# Mutating an antibody Fv against a thiamine-binding domain protein

The target is a thiamine-binding protein domain-containing protein from the PVC group.

Target sequence, possibly a single domain: MIIQAEVSFYPLRTEAVGIEVNRFLTSLRQSGLQVQTGSMSSRITGELAEVFAALTDAFSEVAVHSEGVLVVKASNACPPAGD

Starting Fv, numbered sequentially along each chain: VH: QVQLVQSGAEVKKPGSSVKVSCKASGGDFTSYHLGWVRQAPGQGLEWVGSVNTLTGRPNYARKFQGRVTITADKSSNIAYMELTSLRFEDTAVYYCARYEGIINEKEQKYYQGPMAVWGQGTTVTVSS VL: QSALTQPPSASGSPGQSVTISCTGTYNDVGYNNYVSWYQQHAGKVPKLMIFEVSKRPSGVPDRFSGSKSGNTASLTVSGLQAEDEADYYCSSRASSTRKYVFGGGTKLTVL

Here is the predicted structure of the unmutated complex.
């Protein structure tokens, strides 16, 4: 089942907000799935299990260093892959 | 710039295991996945699997699920492929390769692309 | 064995054009999948020739071109030269699972 997810990561109780956001985004992009970054959120497209595996990995990378909130909006009503 | 150097040839008996190494030099070890492709004598290329070098998450071809383990040690820039319960049909040259990350900066779009850089190959021979 | 079907052989005379086909399913080729082509000379490692259906890496001559129509991708080698004699493999990656498949390969002979 192919899904699209809009995701945002908000570091908490840290002065290194930019570093932690970039750490999350770097791991998300490294997943190999299609990732499109915007100014306020990122969009990731893929098989349901693969998308959530990528999100698990990206959150795990930042959770070693800081606390944070991950917000995910996921839909199975996506257009065809490639957007 | 990036070079991939693999461990030397191996001769193994059926039922044993082999572990092939792939050392990356030059460039960013954790920026892209590393993949493994094999080629039996006189045959075509066959994808075995890959590993995310940043997170250690592997991805295996269905055929090899349960017999292959692909790992990465980002402190040494070495990836490994271990294949267990070896059969005569596992006789092949095993290549490691680095995927190219595809970046469309205008759209801020990122995805995993083709295998652009290849190691020299490691011959594994399974014989009794 | 391979999910992508290629002719086992192709041939042409020097200066001619040869086209190698790579046919898969809608999910492997047709549905927005990225097709790549690899050249392998005897005893050598594979070399990436085409990616994203039609793009050439730096250093690959423009006489190598790629296209796709429906569920079939094609590699065209124009101005055929002796050094083009090699095996050619197409590959595809499912964008959702990142699993790769290779075609069975085509032996290109320059007559």
């Amino acid at each position: 089942m192919i899904i699209q997810a809009e995701v945002s990561f908000y570091p908490l109780r840290t002065e290194a907000v930019g570093i932690e956001v970039n750490r999350f985004l770097t791991s998300l992009r490294q997943s190999g799935l299609q990732v499109q970054t915007g100014s306020m959120s990122s969009r990731i497209t893929g098989e349901l299990a693969e998308v959530f595996a990528a999100l698990t990995d990206a959150f795990s990378e930042v959770a070693v260093h800081s606390e944070g909130v991950l917000v995910v909006k996921a839909s199975n009503a996506c257009p065809p892959a490639g957007d | 710039q990036v070079q991939l150097v693999q461990s030397g040839a191996e001769v193994k008996k059926p039922g044993s295991s082999v572990k092939v190494s792939c050392k990356a030099s030059g460039g960013d070890f954790t920026s892209y996945h590393l993949g493994w492709v094999r080629q039996a004598p006189g045959q075509g290329l066959e994808w075995v699997g890959s590993v995310n070098t940043l997170t250690g998450r592997p991805n295996y071809a269905r055929k090899f699920q349960g017999r292959v383990t692909i790992t990465a040690d980002k402190s040494s820039n070495i990836a490994y492929m271990e294949l267990t319960s070896l059969r005569f049909e596992d006789t092949a040259v095993y290549y490691c390769a680095r995927y190219e990350g595809i970046i469309n900066e205008k759209e801020q779009k990122y995805y995993q692309g083709p295998m652009a850089v290849w190691g020299q190959g490691t011959t594994v021979t399974v014989s009794s | 064995q391979s999910a992508l079907t290629q002719p086992p052989s192709a041939s042409g005379s020097p200066g001619q054009s040869v086209t190698i086909s790579c046919t898969g399913t809608y999910n492997d080729v047709g549905y927005n999948n990225y097709v790549s082509w690899y050249q392998q000379h005897a005893g050598k490692v594979p070399k990436l020739m085409i990616f994203e259906v039609s793009k050439r890496p730096s250093g690959v001559p423009d006489r190598f071109s790629g296209s796709k129509s429906g569920n079939t991708a094609s590699l065209t080698v124009s101005g055929l030269q002796a050094e083009d004699e090699a095996d050619y493999y197409c590959s595809s990656r499912a964008s959702s699972t990142r699993k790769y498949v290779f075609g069975g390969g085509t032996k290109l002979t320059v007559l």

All structures and binding outcomes here are computer predictions, not measurements.

(1) Q: Hypothetically, would heavy Thr30Ile with heavy Lys109Arg make binding worse or better?
A: Worse, by prediction, so the starting design remains the parent. Heavy Thr30 hydrogen-bonds through its backbone to target Gln30, and heavy Lys109 rests against target Gln34. The variant cannot be placed reliably, and neither mutation can be singled out.

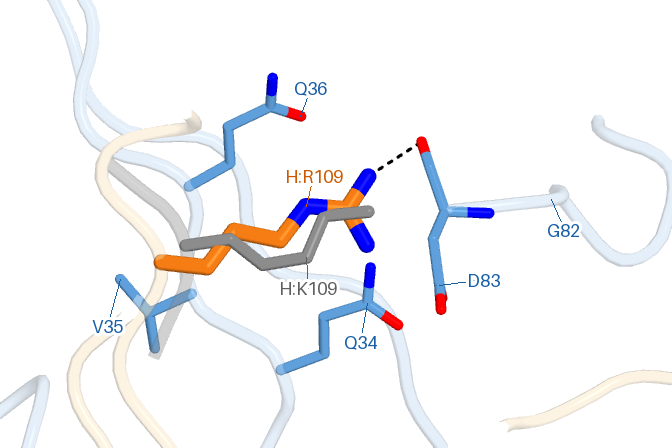
Heavy Lys109Arg near target Gln34, Val35 and Gln36, with the old side chain gray, the new one orange and target residues blue. These views use one predicted model apiece and draw its polar contacts as dashes; the discussion ignores those that don't recur across predictions.

(2) Q: Is light Ser96Thr tolerated without loss of affinity?
A: Yes, predicted affinity is about unchanged, and the parent stays. Threonine keeps the backbone hydrogen bond with target Glu47 and the contact with Ile2. Packing on target Gly46 and Glu47 disappears, as does heavy Lys109's on target Gln34, apparently at little cost.

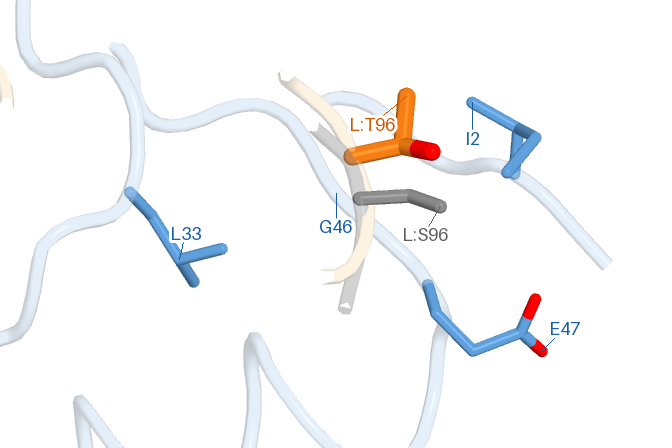
Light Ser96Thr beside target Ile2, Gly46 and Glu47.

(3) Q: If heavy Leu54Phe and light Ser96Pro were the only differences from the parent, would binding remain the same?
A: No, it is predicted to decrease, and no dependable complex emerges. Proline lacks an amide hydrogen and may disrupt the backbone pairing with target Glu47. Alternatively, phenylalanine may crowd target Ser27 and Gln30, where leucine sits.

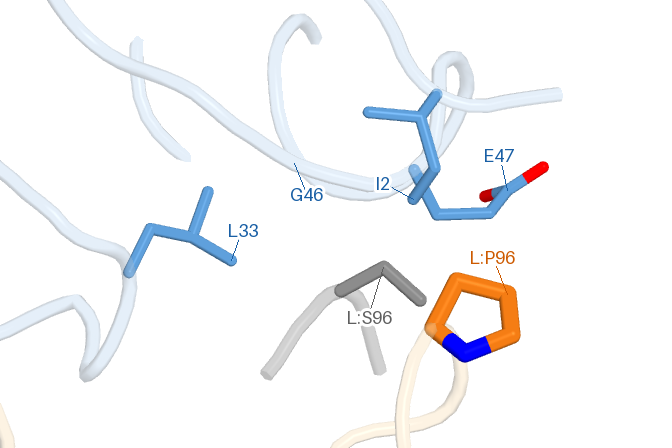
Light Ser96Pro with target Ile2, Gly46 and Glu47.

(4) Q: With heavy His33Asn, is binding tightened or loosened?
A: Tightened, by the look of the model, and this becomes the parent. Histidine bonds only to the backbone of target Gln30; asparagine also bonds to its side chain and packs against it. Heavy Thr53 gains a bond to that glutamine, while heavy Leu54 trades it for target Glu61. A compact amide, both donor and acceptor, seems to suit the glutamine.

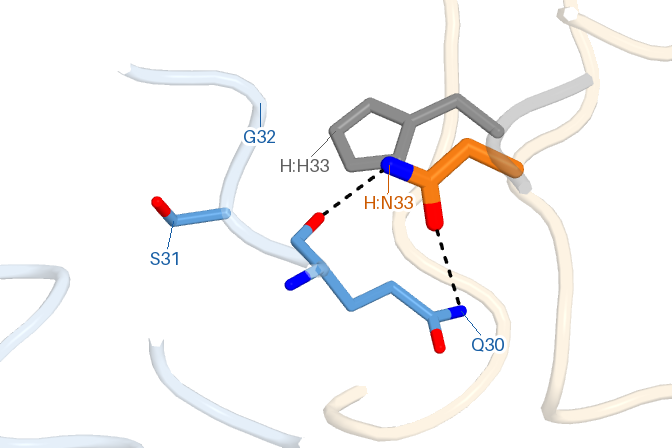
Heavy His33Asn beside target Gln30, Ser31 and Gly32.

(5) Q: True or false: heavy Asn33Ser with heavy Asn52Leu would outperform the parent in binding.
A: False, it is predicted to underperform badly, with no trustworthy pose. Both asparagines hydrogen-bond to target Gln30. Serine is shorter and leucine's side chain cannot hydrogen-bond, so together they probably dismantle that network.

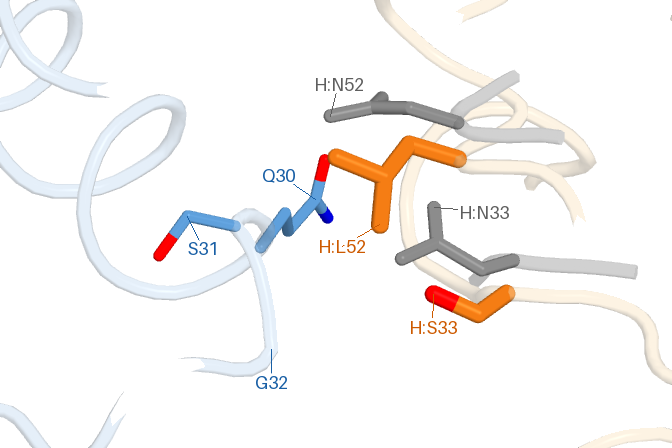
Heavy Asn52Leu and Asn33Ser near target Gln30, Ser31 and Gly32.

(6) Q: Would light Val29Ile make this a worse binder or a better one?
A: Neither, in the prediction, so the parent stays. This CDR-L1 position has no lasting target contact with either side chain, which may explain why an extra carbon matters so little.

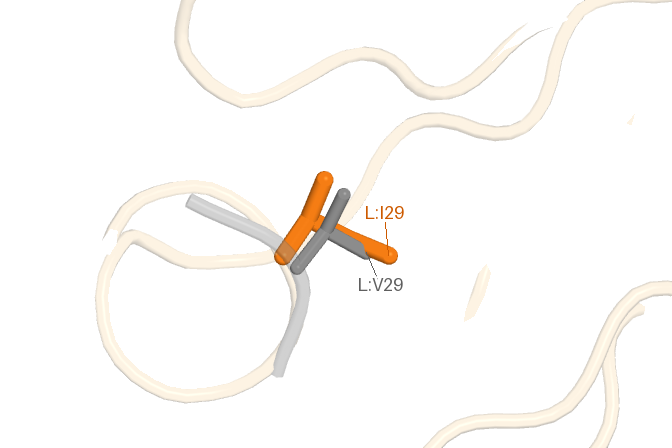
Light Val29Ile, with no target residue near enough to show.

(7) Q: Are heavy Gly101Gln and heavy Lys106Glu tolerated without loss of affinity?
A: Yes, predicted affinity even improves, and both are carried forward. Glutamine reaches from CDR-H3 to hydrogen-bond with the backbone of target Arg29, where glycine has no steady contact. That bond plausibly helps, but the charge reversal at heavy 106 could contribute without any stable contact.

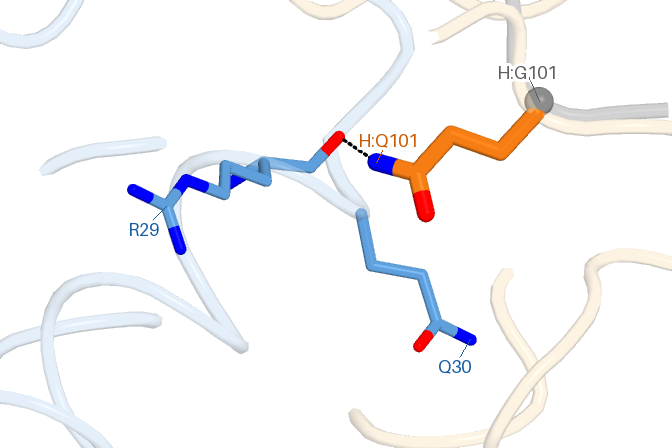
Heavy Gly101Gln beside target Arg29 and Gln30.

(8) Q: If light Tyr31Arg were the only change, would binding remain the same?
A: Yes, roughly, in the model, and the parent stays. Tyrosine lies against target Pro80, Ala81 and Gly82 and bonds to the Ala81 backbone. Arginine keeps only the Pro80 contact, suggesting that the others along the target's tail add little.

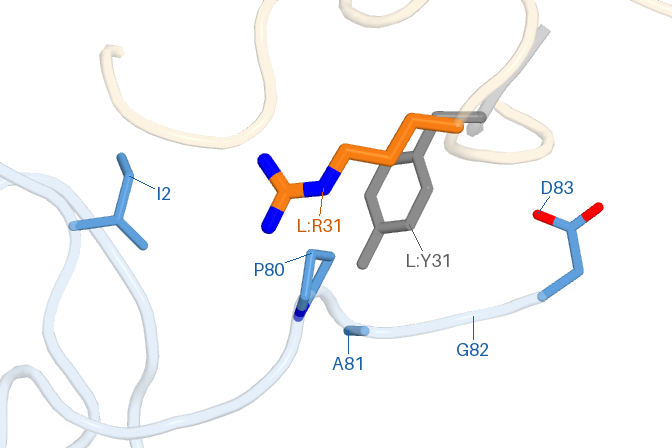
Light Tyr31Arg near target Pro80, Ala81 and Gly82.

(9) Q: With heavy Asn33Thr and light Tyr31Ser, is binding tightened or loosened?
A: Greatly loosened, as modelled. Serine loses the tyrosine's hold on the tail. Threonine still bonds to target Gln30, but heavy Asn52 and Gln101 lose their bonds to the target backbone. A disturbed polar network may be responsible, though neither mutation is isolated.

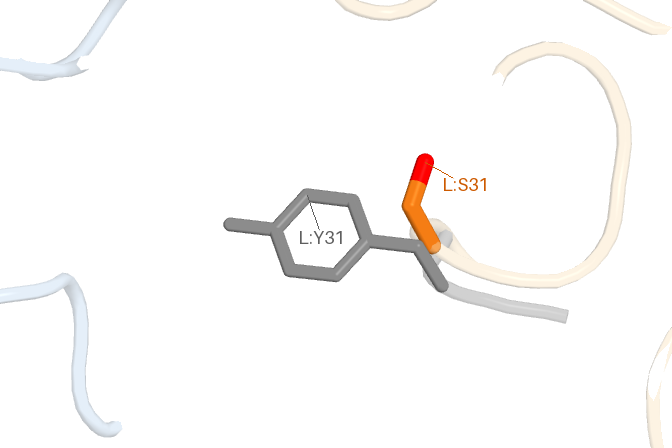
Light Tyr31Ser, with the old binder overlaid on the new pose and no target residue near enough to show.

(10) Q: True or false: the heavy Tyr110Leu variant would bind better than the parent.
A: False, it is expected to bind worse. Leucine retains both the packing on target Arg29 and the backbone pairing with Val35, so the contacts alone do not explain the loss. Perhaps an aromatic ring offers arginine a cation–π interaction that leucine cannot.

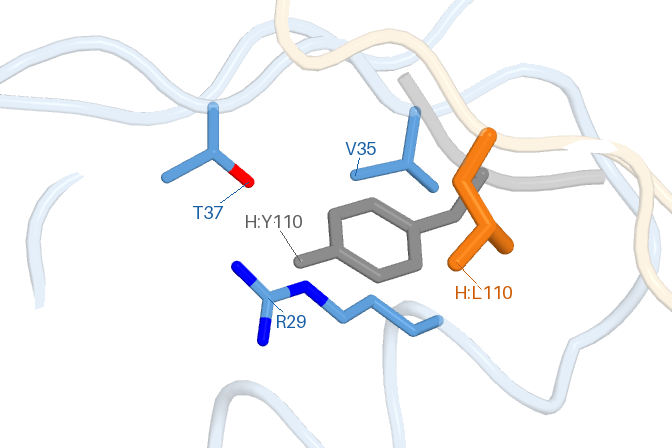
Heavy Tyr110Leu beside target Arg29, Val35 and Thr37.

(11) Q: Hypothetically, would heavy Thr55Ser with light Val29Ile make binding worse or better?
A: Better, by prediction, and both join the parent. Threonine only packs against target Asp57, whereas serine also hydrogen-bonds to it, perhaps because its hydroxyl turns more freely. Heavy Gln101's bond to target Arg29 lapses. Since light Val29Ile alone is neutral in an earlier parent, serine is the likelier cause.

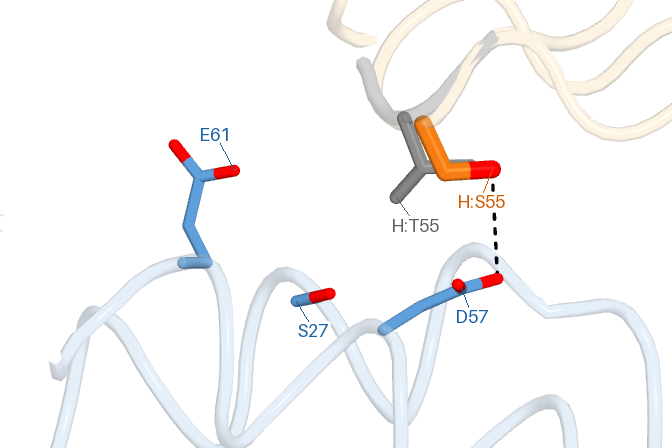
Heavy Thr55Ser near target Ser27, Asp57 and Glu61.

(12) Q: Can the parent take light Ala94Ile and light Arg98His without losing affinity?
A: Yes, computed affinity even rises, making this the new parent. Histidine preserves the bond to target Ser31's backbone and the packing on Gly32 and Leu33, while a hydrogen bond replaces the salt bridge to target Glu50. Heavy Gln101 regains its bond, though others, including heavy Gln112's to target Gly32, disappear. Light 94 has no steady contact before or after, and the contacts leave the gain unexplained.

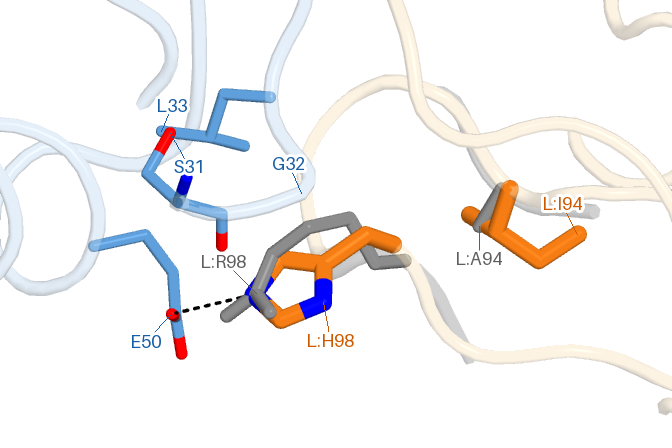
Light Arg98His and Ala94Ile with target Ser31, Gly32, Leu33 and Glu50.

(13) Q: If heavy Asn52Arg and heavy Thr53Met were the only differences, would binding remain the same?
A: No, it is predicted to fall steeply. Arginine engages target Ser31 and forms a salt bridge with target Glu50, but heavy positions 33, 52 and 53 each lose a hydrogen bond to target Gln30. The new charge pair seems a poor exchange.

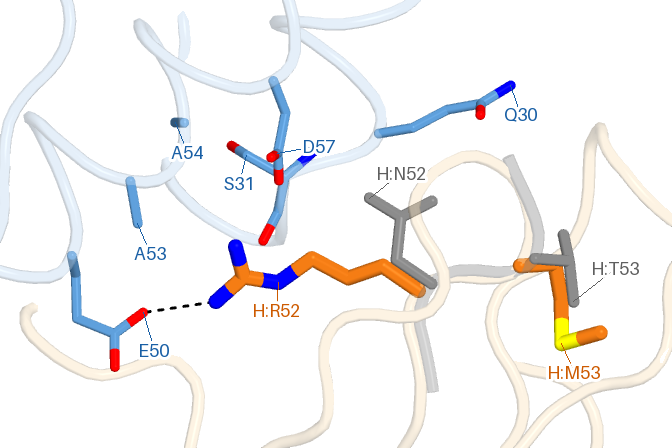
Heavy Asn52Arg and Thr53Met near target Gln30, Ser31 and Glu50.

(14) Q: Do heavy Ser31Thr and heavy Asn52Gly tighten binding or loosen it?
A: They loosen it sharply, judging by the model. Heavy 31 only grazes the target either way. Glycine gives up the bond to target Gln30's backbone, and hydrogen bonds from heavy Asn33 to that glutamine's side chain and from heavy Ser55 to target Asp57 also vanish. Heavy Asn52 may therefore help position its neighbours.

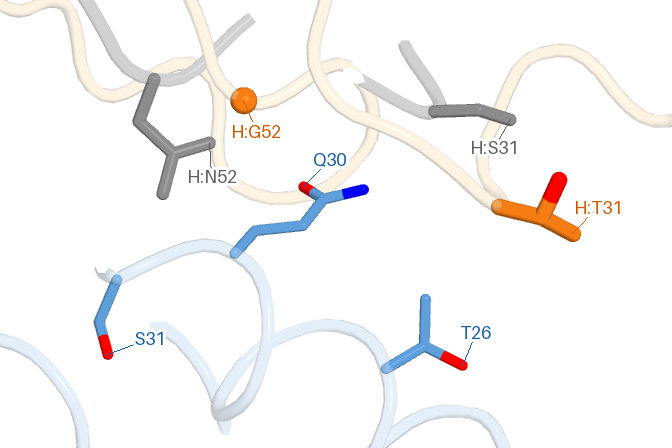
Heavy Asn52Gly and Ser31Thr beside target Thr26, Gln30 and Ser31.

(15) Q: True or false: heavy Ser55His with light Asn32Ser would outperform the parent.
A: False, predicted binding is far weaker. Histidine reaches target Ser27 and Glu61 but forfeits the hydrogen bond to Asp57. Light 32 lets go of target Gly82, and light His98 loses its bond to target Ser31. The bulkier ring may shift the fit, though either mutation could contribute.

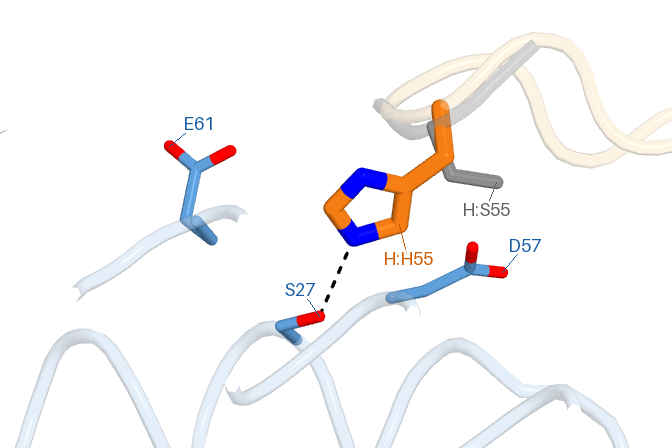
Heavy Ser55His with target Ser27, Asp57 and Glu61.

(16) Q: Would light Asn32Gly make binding worse or better?
A: Neither, as computed, and the parent stays. Packing on target Gly82 gives way to a faint brush with Ala81. That packing thus looks dispensable, which points toward heavy Ser55His as the trouble in the previous variant.

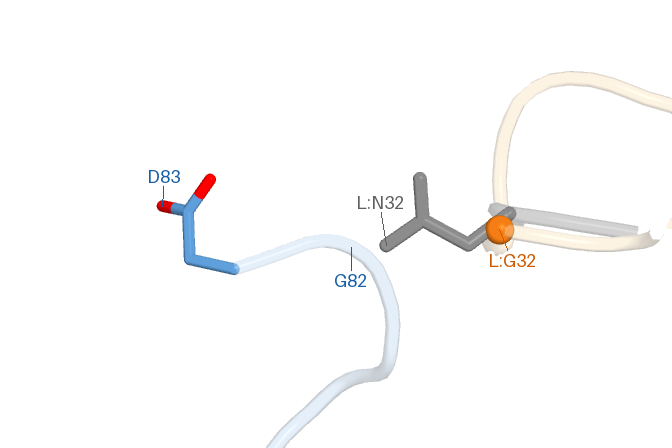
Light Asn32Gly near target Gly82 and Asp83.

(17) Q: Are light Tyr31Trp and light Tyr34Lys tolerated without loss of affinity?
A: Yes, predicted affinity is about level, and neither is adopted. Light Tyr31 packs against target Ile2 and Pro80, whereas tryptophan merely skims Ile2. Light 34 has no steady contact in parent or variant. This edge of the interface again appears permissive.

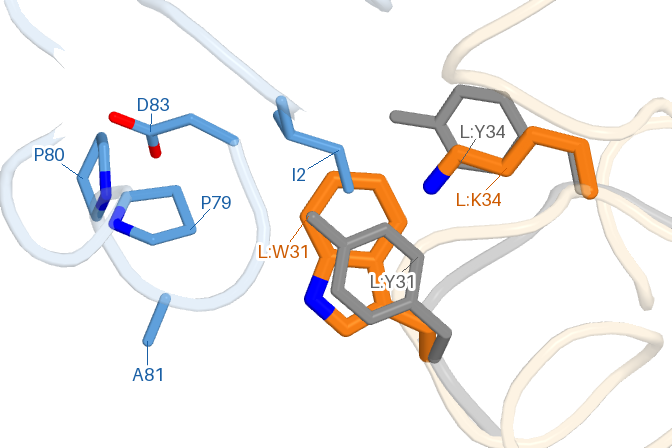
Light Tyr31Trp and Tyr34Lys near target Ile2, Pro80 and Ala81.

The best design is variant 12, predicted to bind far better than the start, with a confidently modelled interface. It carries heavy His33Asn, Thr55Ser, Gly101Gln and Lys106Glu, plus light Val29Ile, Ala94Ile and Arg98His.

Final sequence: VH: QVQLVQSGAEVKKPGSSVKVSCKASGGDFTSYNLGWVRQAPGQGLEWVGSVNTLSGRPNYARKFQGRVTITADKSSNIAYMELTSLRFEDTAVYYCARYEQIINEEEQKYYQGPMAVWGQGTTVTVSS VL: QSALTQPPSASGSPGQSVTISCTGTYNDIGYNNYVSWYQQHAGKVPKLMIFEVSKRPSGVPDRFSGSKSGNTASLTVSGLQAEDEADYYCSSRISSTHKYVFGGGTKLTVL

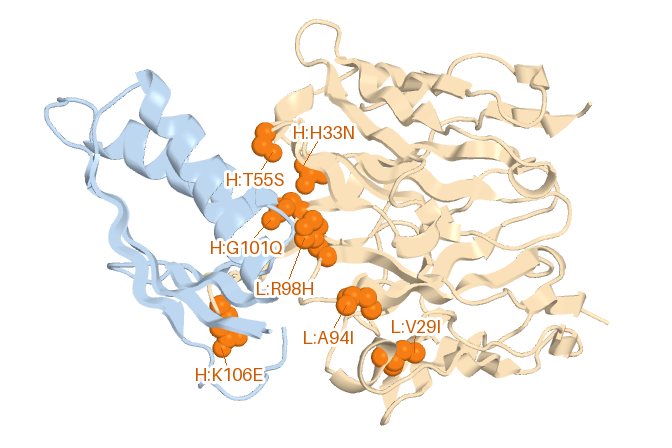
The final complex, with the target pale blue, the binder pale orange and side chains that differ from the start as orange spheres.

So what does this target want? Above all, the predictions favor compact polar side chains around target Gln30: asparagines at heavy 33 and 52 and threonine at heavy 53. Target Asp57 is served by a small hydroxyl at heavy 55 and a salt bridge from heavy Arg57. In CDR-H3, heavy Gln108 and Tyr110 pair backbones with target Thr37 and Val35, while target Arg29 appears to prefer an aromatic ring at heavy 110 and offers its backbone to heavy Gln101. In CDR-L3, the favored design has light Ser96 pairing with target Glu47, where threonine also serves, and light His98 spanning target Ser31 to Leu33 and Glu50.

The predictions discourage leucine, arginine or glycine at heavy 52, serine or threonine at heavy 33, histidine at heavy 55 and proline at light 96, although each is seen only alongside a second mutation. CDR-L1 contacts with the target's tail look more negotiable, provided the hydrogen bonds around target Gln30 stay intact.